User: Which surface of the target, PTS transporter subunit IIB from bacteria, does this 63-residue minibinder cover?

Target: MEGIIHIRIDDRLIHGQVATQWTNDLGATRIMAINDEVATNPTLKTVLRMAAPPNVSTSIITRETAVTNIKAGKYTGQKVLVVVKSPFDILYLIDQGLDIKTVNVGNMSARENTEHLRPTISVTPEEKEAFKELLDKGVEITTILVPSAPKSYLKDSLA

Starting binder: QTREEELQARGSQNLAMAGYQYLMGEINLKQTKRIAKRLKKIYPKAFEKNKTVKQFMKMLAQQ

A model of the two together, with the target as the first chain:
């Protein structure tokens, strides 16, 4: 996947200070928010664009468009930070043939029927099983909220 | 990044937070417009110069 330098799960996709810290740390030139609902909603797209740093390009696209563009090598020579809302999106991308080796989980808010895995990570039973499937497929899953945080791994919270 | 660019980015990010809360149903349209008006007073250059902020304000006014 030429040009993709980091893949992050964050239930708010692009938000404030966290997005800025990660783009600066990575030297990212583009944030790609992959979400079918947001990509087809002009108001949601505008909100996400307002959240991005001013010197960083944004792609707010569907999962199908993301697969097509990445496979075509469209981002070759770029430094792309990919953001999705859930592990189901990562499973979709892998099932479509993307070679994803590492994913970072930043934020998954507490919701109905969730259990607390880490301070910023709450999951439903279905999300927990999706994470286990990703681990079974050999995906390394880190749990680093901000770049300065100690490296940690989601598998250690699934015991 | 200059101080002015930092203030403009802060303005757009705070407005983005209010916009997100509105779209998630956490605040209503009246509350969102009130927050946007306050942010315009605090971060006037973001509302003057940022094309995406201007686009959002137009969308908000059309609701």
């Amino acid at each position: 996947m030429e040009g993709i330098i980091h893949i992050r799960i964050d239930d708010r996709l692009i938000h404030g200070q966290v997005a800025t810290q990660w783009t600066n740390d990575l030297g990212a030139t583009r944030i790609m928010a992959i979400n079918d609902e947001v990509a087809t909603n002009p108001t949601l797209k505008t909100v996400l664009r307002m959240a991005a740093p001013p010197n960083v390009s944004t792609s707010i696209i569907t999962r199908e468009t993301a697969v097509t563009n990445i496979k075509a090598g469209k981002y070759t020579g770029q430094k792309v930070l990919v953001v999705v809302k859930s592990p189901f999106d990562i499973l979709y991308l892998i099932d479509q043939g993307l070679d994803i080796k590492t994913v970072n989980v930043g934020n998954m808010s507490a919701r109905e029927n969730t259990e607390h895995l880490r301070p910023t990570i709450s999951v439903t039973p279905e999300e927990k099983e999706a994470f286990k499937e990703l681990l079974d497929k050999g995906v390394e899953i880190t749990t680093i909220l901000v770049p300065s945080a100690p490296k940690s791994y989601l598998k250690d919270s699934l015991a | 990044q200059t101080r002015e660019e930092e203030l403009q980015a802060r303005g757009s990010q705070n407005l983005a937070m209010a916009g997100y809360q509105y779209l998630m149903g956490e605040i209503n349209l009246k509350q969102t417009k009130r927050i946007a008006k306050r942010l315009k007073k605090i971060y006037p250059k973001a509302f003057e110069k940022n094309k995406t902020v201007k686009q959002f304000m137009k969308m908000l006014a059309q609701q």

Expert: It covers a largely nonpolar helical face running from target Pro42 to Ala51, along with nearby Arg12, Gly16 and Thr20. The binder's first and fourth helices lie against this face, and several of their side chains gather around target Met50. All structures and binding effects here, however plausible, are computed rather than measured.

User: Taking the best design so far as the reference in each trial, how does the binder substitution Gln13Arg rank?

Expert: Level with the reference in predicted binding, so Gln13 stays. On the first helix, glutamine hydrogen-bonds to target Thr20 and rests against Gly16 and Ala51. Arginine only grazes that area, which suggests those contacts can be spared.

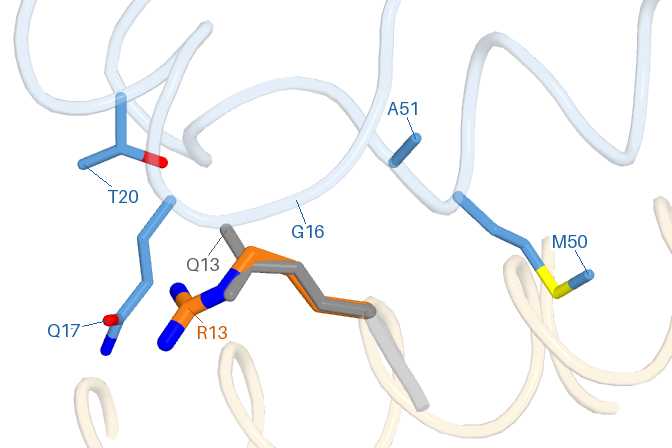
Gln13Arg, with the old side chain in gray, the new in orange, and target Gly16, Gln17, Thr20, Met50 and Ala51 in blue. Here and below, any dashes link polar atoms that lie close in one sampled model; the text follows the consensus of the predictions, so the two can differ.

User: Which direction does binding move with Ser12Ala?

Expert: It is predicted to stay flat, and serine is kept. This first-helix serine touches target Met50 and hydrogen-bonds to its backbone. Alanine lacks the hydroxyl and hardly reaches Met50, so the bond seems dispensable when the side chain stays small.

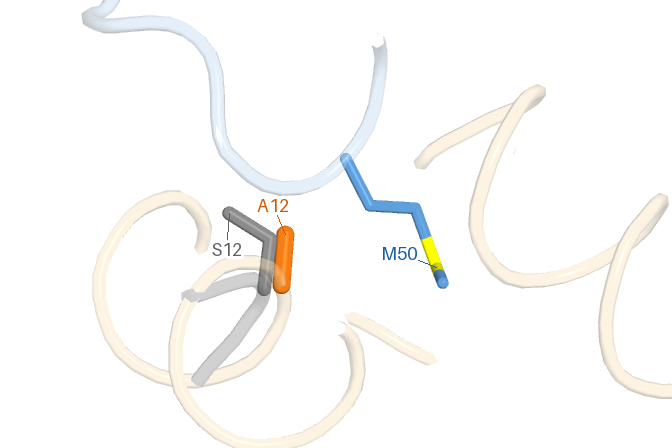
Ser12Ala beside target Met50.

User: Is Ser12Ile expected to keep, gain or lose binding?

Expert: It is expected to lose binding. The variant cannot be placed reliably on the target, so its contacts are unknown. A larger, branched side chain may not fit where serine meets the target's backbone.

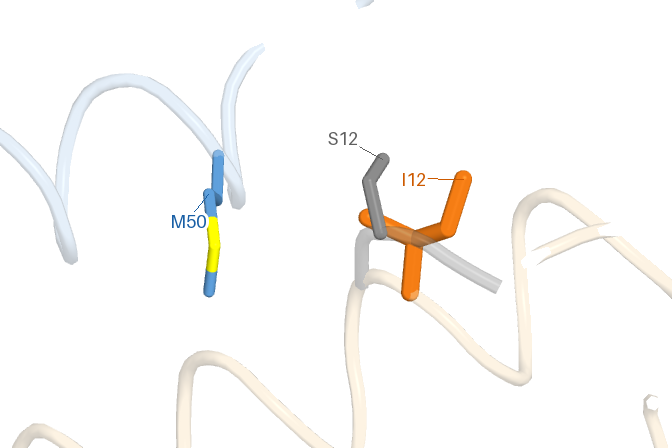
Ser12Ile with target Met50.

User: Where does Leu15Tyr rank?

Expert: Below the reference, by prediction. Leucine, on the first helix, lies against target Met50, a good nonpolar match. The variant's placement is uncertain, so it is only an inference that tyrosine's ring is too bulky here.

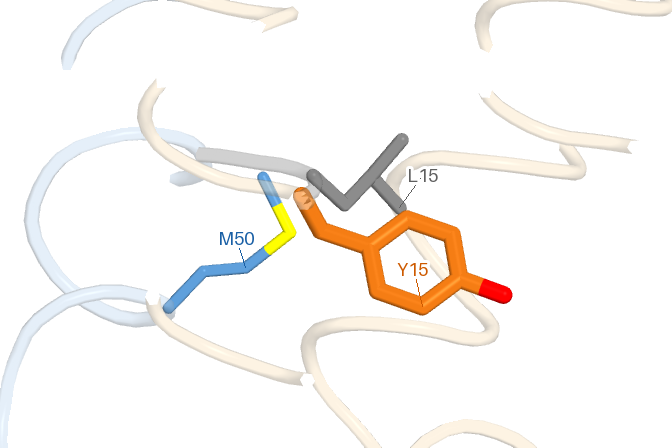
Leu15Tyr beside target Met50.

User: Which way does Ser12Tyr move binding?

Expert: Sharply downward, in the prediction. No dependable bound arrangement emerges, but a large ring plausibly overfills the space that serine occupies beside target Met50.

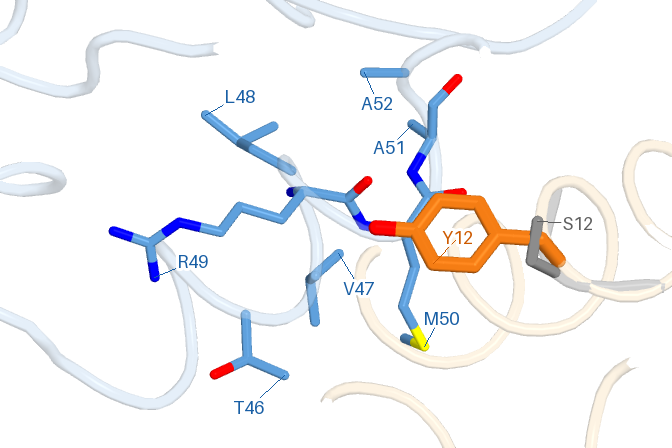
Ser12Tyr laid onto the earlier design's pose, with target residues Thr46 through Ala52.

User: Does Thr52His keep, gain or lose binding?

Expert: It is predicted to gain a great deal, and becomes the reference. On the fourth helix, threonine touches target Thr46, Arg49 and Met50, while histidine touches only the latter two. Elsewhere, binder Ala16 picks up target Val47, and binder Phe56 leaves target Thr46. The flat ring may suit the Arg49 side chain and let the helices settle better.

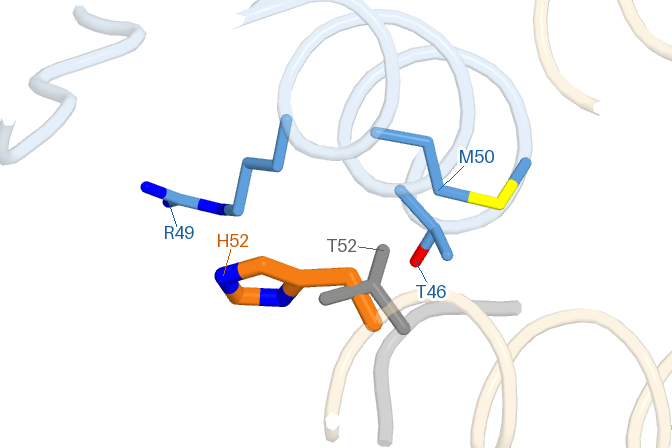
Thr52His with target Thr46, Arg49 and Met50.

User: How does Gln1Met rank against this reference?

Expert: Above it in predicted binding, so it is carried forward. Glutamine, in the binder's opening loop, has no lasting contact with the target. Methionine reaches Pro54 in a target loop, and its flexible, nonpolar chain probably suits the proline ring.

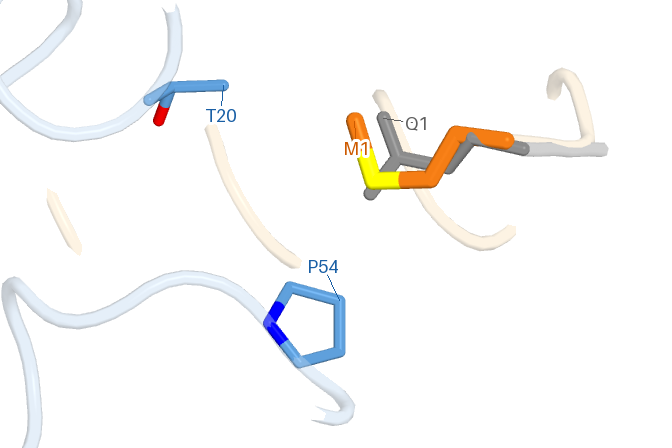
Gln1Met with target Thr20 and Pro54.

User: Where does binding go with Leu15Phe?

Expert: Steeply downward, as modelled. Phenylalanine still meets target Met50, but binder Ser12 loses both its hydrogen bond and its packing there, and binder Gln13 loses its bond to target Thr20. A new bond from binder Asn50 to the target's Met50 backbone does not compensate. As with tyrosine, the ring may be too large, here displacing its neighbours.

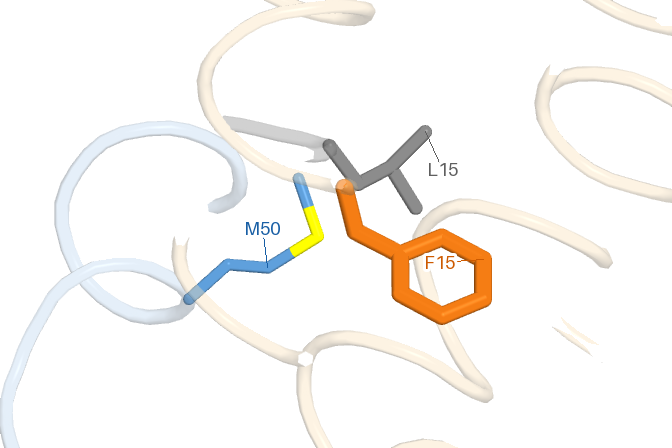
Leu15Phe beside target Met50.

User: Should Asn50Arg keep, gain or lose binding?

Expert: It is expected to keep it, and the reference stands. Asparagine, in a binder loop, has no steady partner on the target. Arginine reaches target Pro54, but binder Ser12 and His52 stop packing against target Met50, so the changes may cancel.

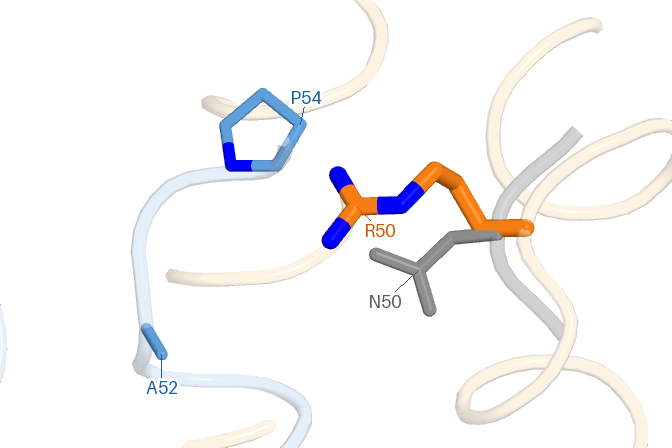
Asn50Arg with target Ala52 and Pro54.

User: How does His52Asp compare with the reference?

Expert: About level in the prediction, so His52 stays. Aspartate gives up histidine's contact with target Met50, but remains against Arg49 and forms a salt bridge with it. A ring and a negative charge appear to be comparable ways of engaging that arginine.

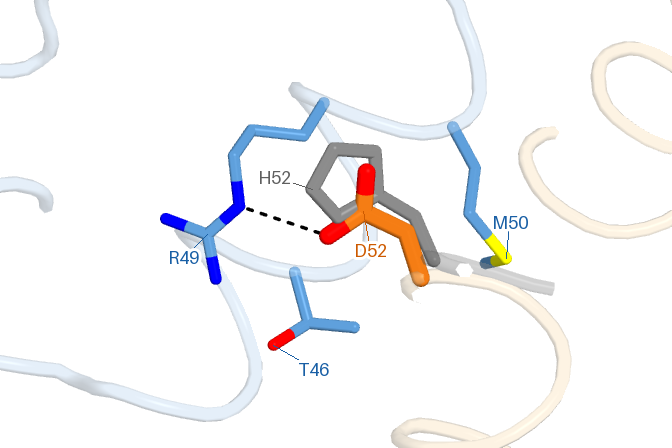
His52Asp with target Thr46, Arg49 and Met50.

User: Does Met17Tyr move binding up or down?

Expert: Neither; predicted binding stays flat, and the substitution is dropped. Both side chains lean on target Arg12 from the first helix. Exchanging one uncharged contact for another seems to make little difference.

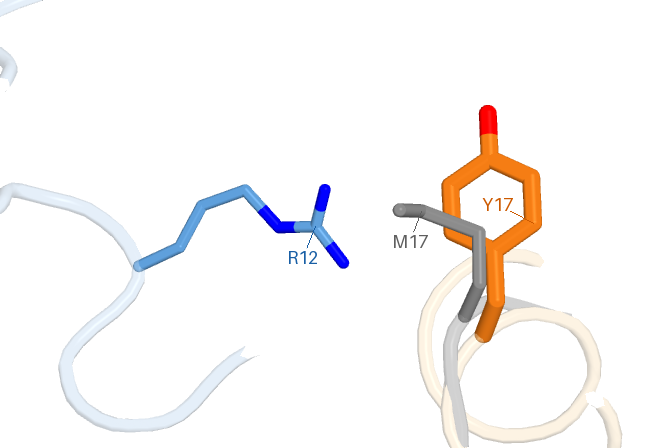
Met17Tyr beside target Arg12.

User: Is binding kept, gained or lost with Ala16Trp?

Expert: A loss is predicted. Alanine sits on the first helix against target Val47, Met50 and Ala51. Tryptophan keeps these partners and adds target His15, so the contacts alone do not explain the drop. Its bulk may hinder close seating at the centre of the interface.

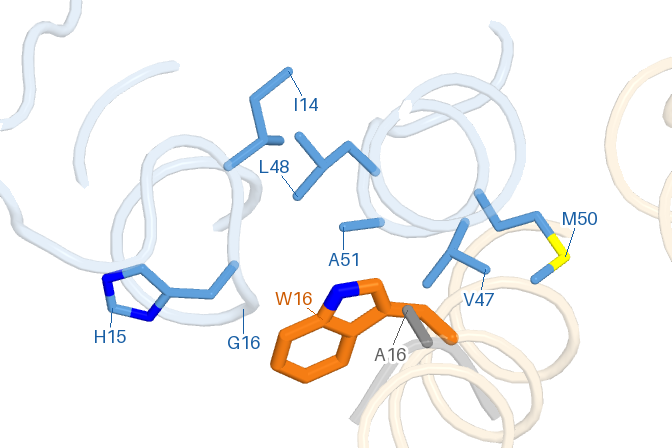
Ala16Trp with target residues including His15, Val47, Met50 and Ala51.

User: How should Ala9Tyr be ranked?

Expert: Level with the reference, as computed, so alanine remains. From the first helix, alanine just brushes target Pro54. Tyrosine spreads over target Thr20 and Ala51 through Pro54, and hydrogen-bonds to the Ala51 backbone. However, binder Gln13 loses its hold on target Thr20 and Ala51, so tyrosine seems largely to take over a neighbour's role.

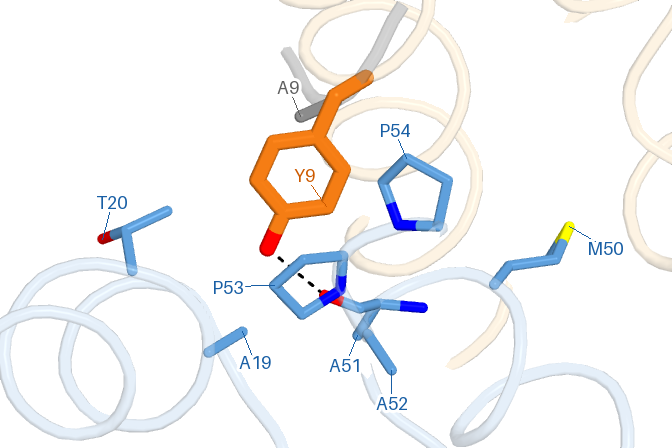
Ala9Tyr with target residues including Thr20 and Ala51 through Pro54.

User: Which direction does binding take with Met17Glu?

Expert: Upward, by prediction, and this variant becomes the reference. Where methionine simply rests against Arg12 in a target loop, glutamate forms a salt bridge. Since uncharged tyrosine makes no difference here, the complementary charge is the likely reason.

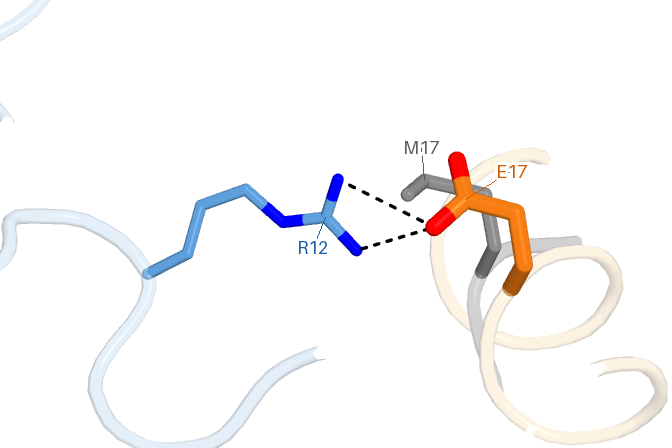
Met17Glu beside target Arg12.

User: Would Glu5Asp keep, gain or lose binding?

Expert: It is predicted to keep it, leaving the reference unchanged. Glutamate, early in the first helix, only skims target Pro54 and Asn55, and the shorter aspartate makes no lasting contact. There is apparently little to lose at this edge.

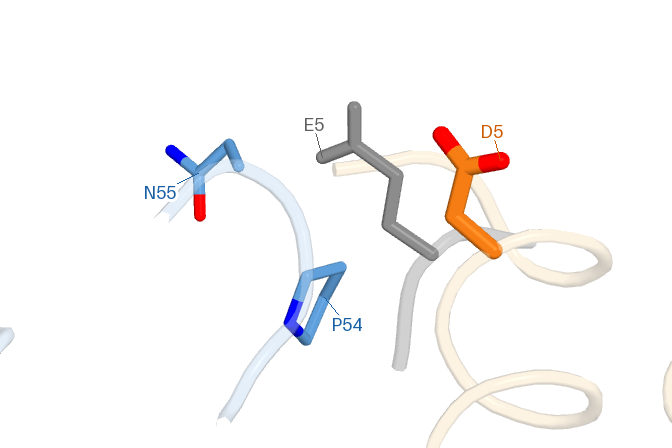
Glu5Asp with target Pro54 and Asn55.

User: Where does Ser12Thr stand against the reference?

Expert: Far below it in predicted binding. Threonine retains a hydroxyl, yet loses serine's bond to the backbone of target Met50 and scarcely contacts that residue. Like isoleucine, it branches right next to the main chain, and even its extra methyl group may be too much for this spot.

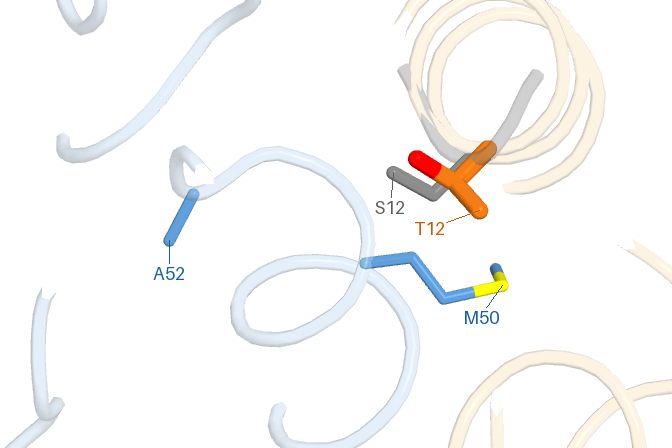
Ser12Thr with target Met50 and Ala52.

User: How does binding shift with Leu23Ile?

Expert: It holds steady in the prediction, and leucine stays. In the reference, this first-helix leucine touches target Thr43 and Leu44. Isoleucine touches both, plus Val47, and the patch seems to accept either nonpolar shape.

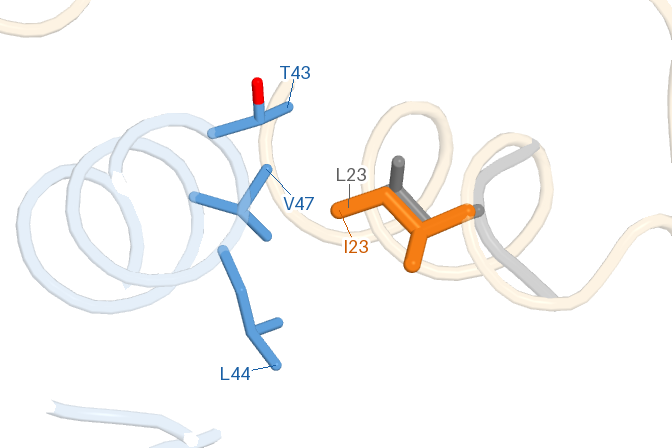
Leu23Ile with target Thr43, Leu44 and Val47.

User: Is Met59Leu likely to keep, gain or lose binding?

Expert: It is expected to keep it, so methionine is retained. From the fourth helix, methionine covers target Pro42, Thr43 and Thr46. The shorter leucine misses Pro42, which suggests that this outer contact adds little.

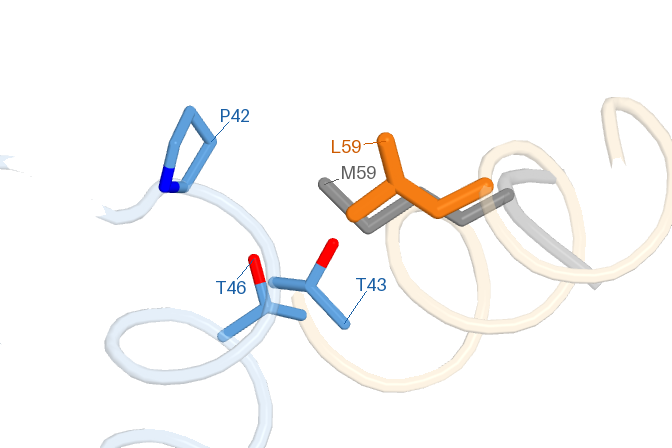
Met59Leu with target Pro42, Thr43 and Thr46.

User: How does Ser12Tyr rank when made on the current reference?

Expert: Far below it, again as a prediction. Tyrosine lies along target Met50 through Pro54 but lacks serine's backbone hydrogen bond. Binder Met1 and Ala9 also come away from target Pro54, and binder Gln13 loses its bond to the backbone of target Ala51. The ring appears to make its contacts by pushing other residues off the target.

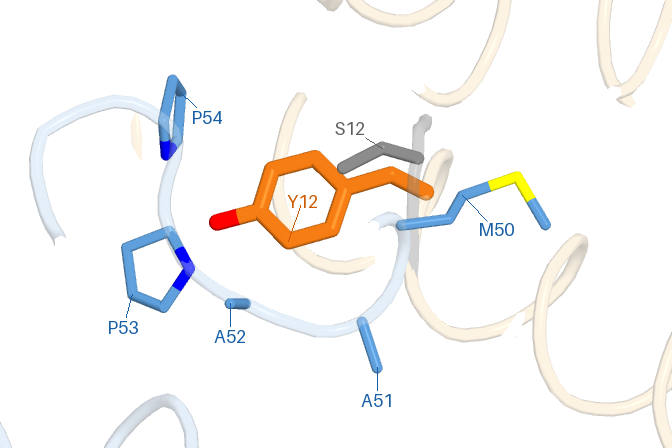
Ser12Tyr with target residues Met50 through Pro54.

User: Which design is best overall?

Expert: The one carrying Thr52His, Gln1Met and Met17Glu. It is predicted to bind far better than the starting design, and its interface is modelled with confidence.

Final binder: MTREEELQARGSQNLAEAGYQYLMGEINLKQTKRIAKRLKKIYPKAFEKNKHVKQFMKMLAQQ

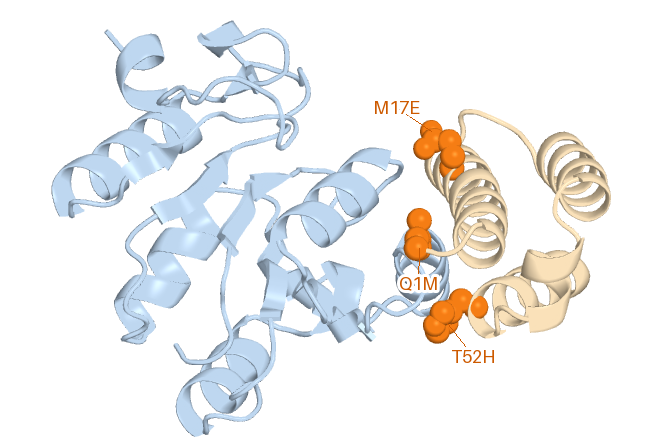
The final complex, with the target in pale blue, the binder in pale orange, and the side chains that differ from the start as orange spheres.

User: What does this target want from a binder?

Expert: The predictions favor a close, mostly nonpolar fit around target Met50, supplied by binder Ser12, Leu15, Ala16, Val53 and Phe56. Binder Leu23 and Met59 continue that cover toward target Thr43, and tolerate isoleucine and leucine respectively. Binder Gln13 adds hydrogen bonds, though these appear replaceable.

Around that core, they favor side chains matched to particular partners: histidine or aspartate at binder position 52 for target Arg49, glutamate at position 17 for target Arg12, and methionine at position 1 for target Pro54.

They disfavor added bulk in the centre. Binder position 12 does best with serine or alanine and poorly with branched or aromatic side chains, position 15 prefers leucine to an aromatic ring, and position 16 prefers alanine to tryptophan. At these positions, the larger side chains tried are predicted to weaken binding even when they touch more of the target.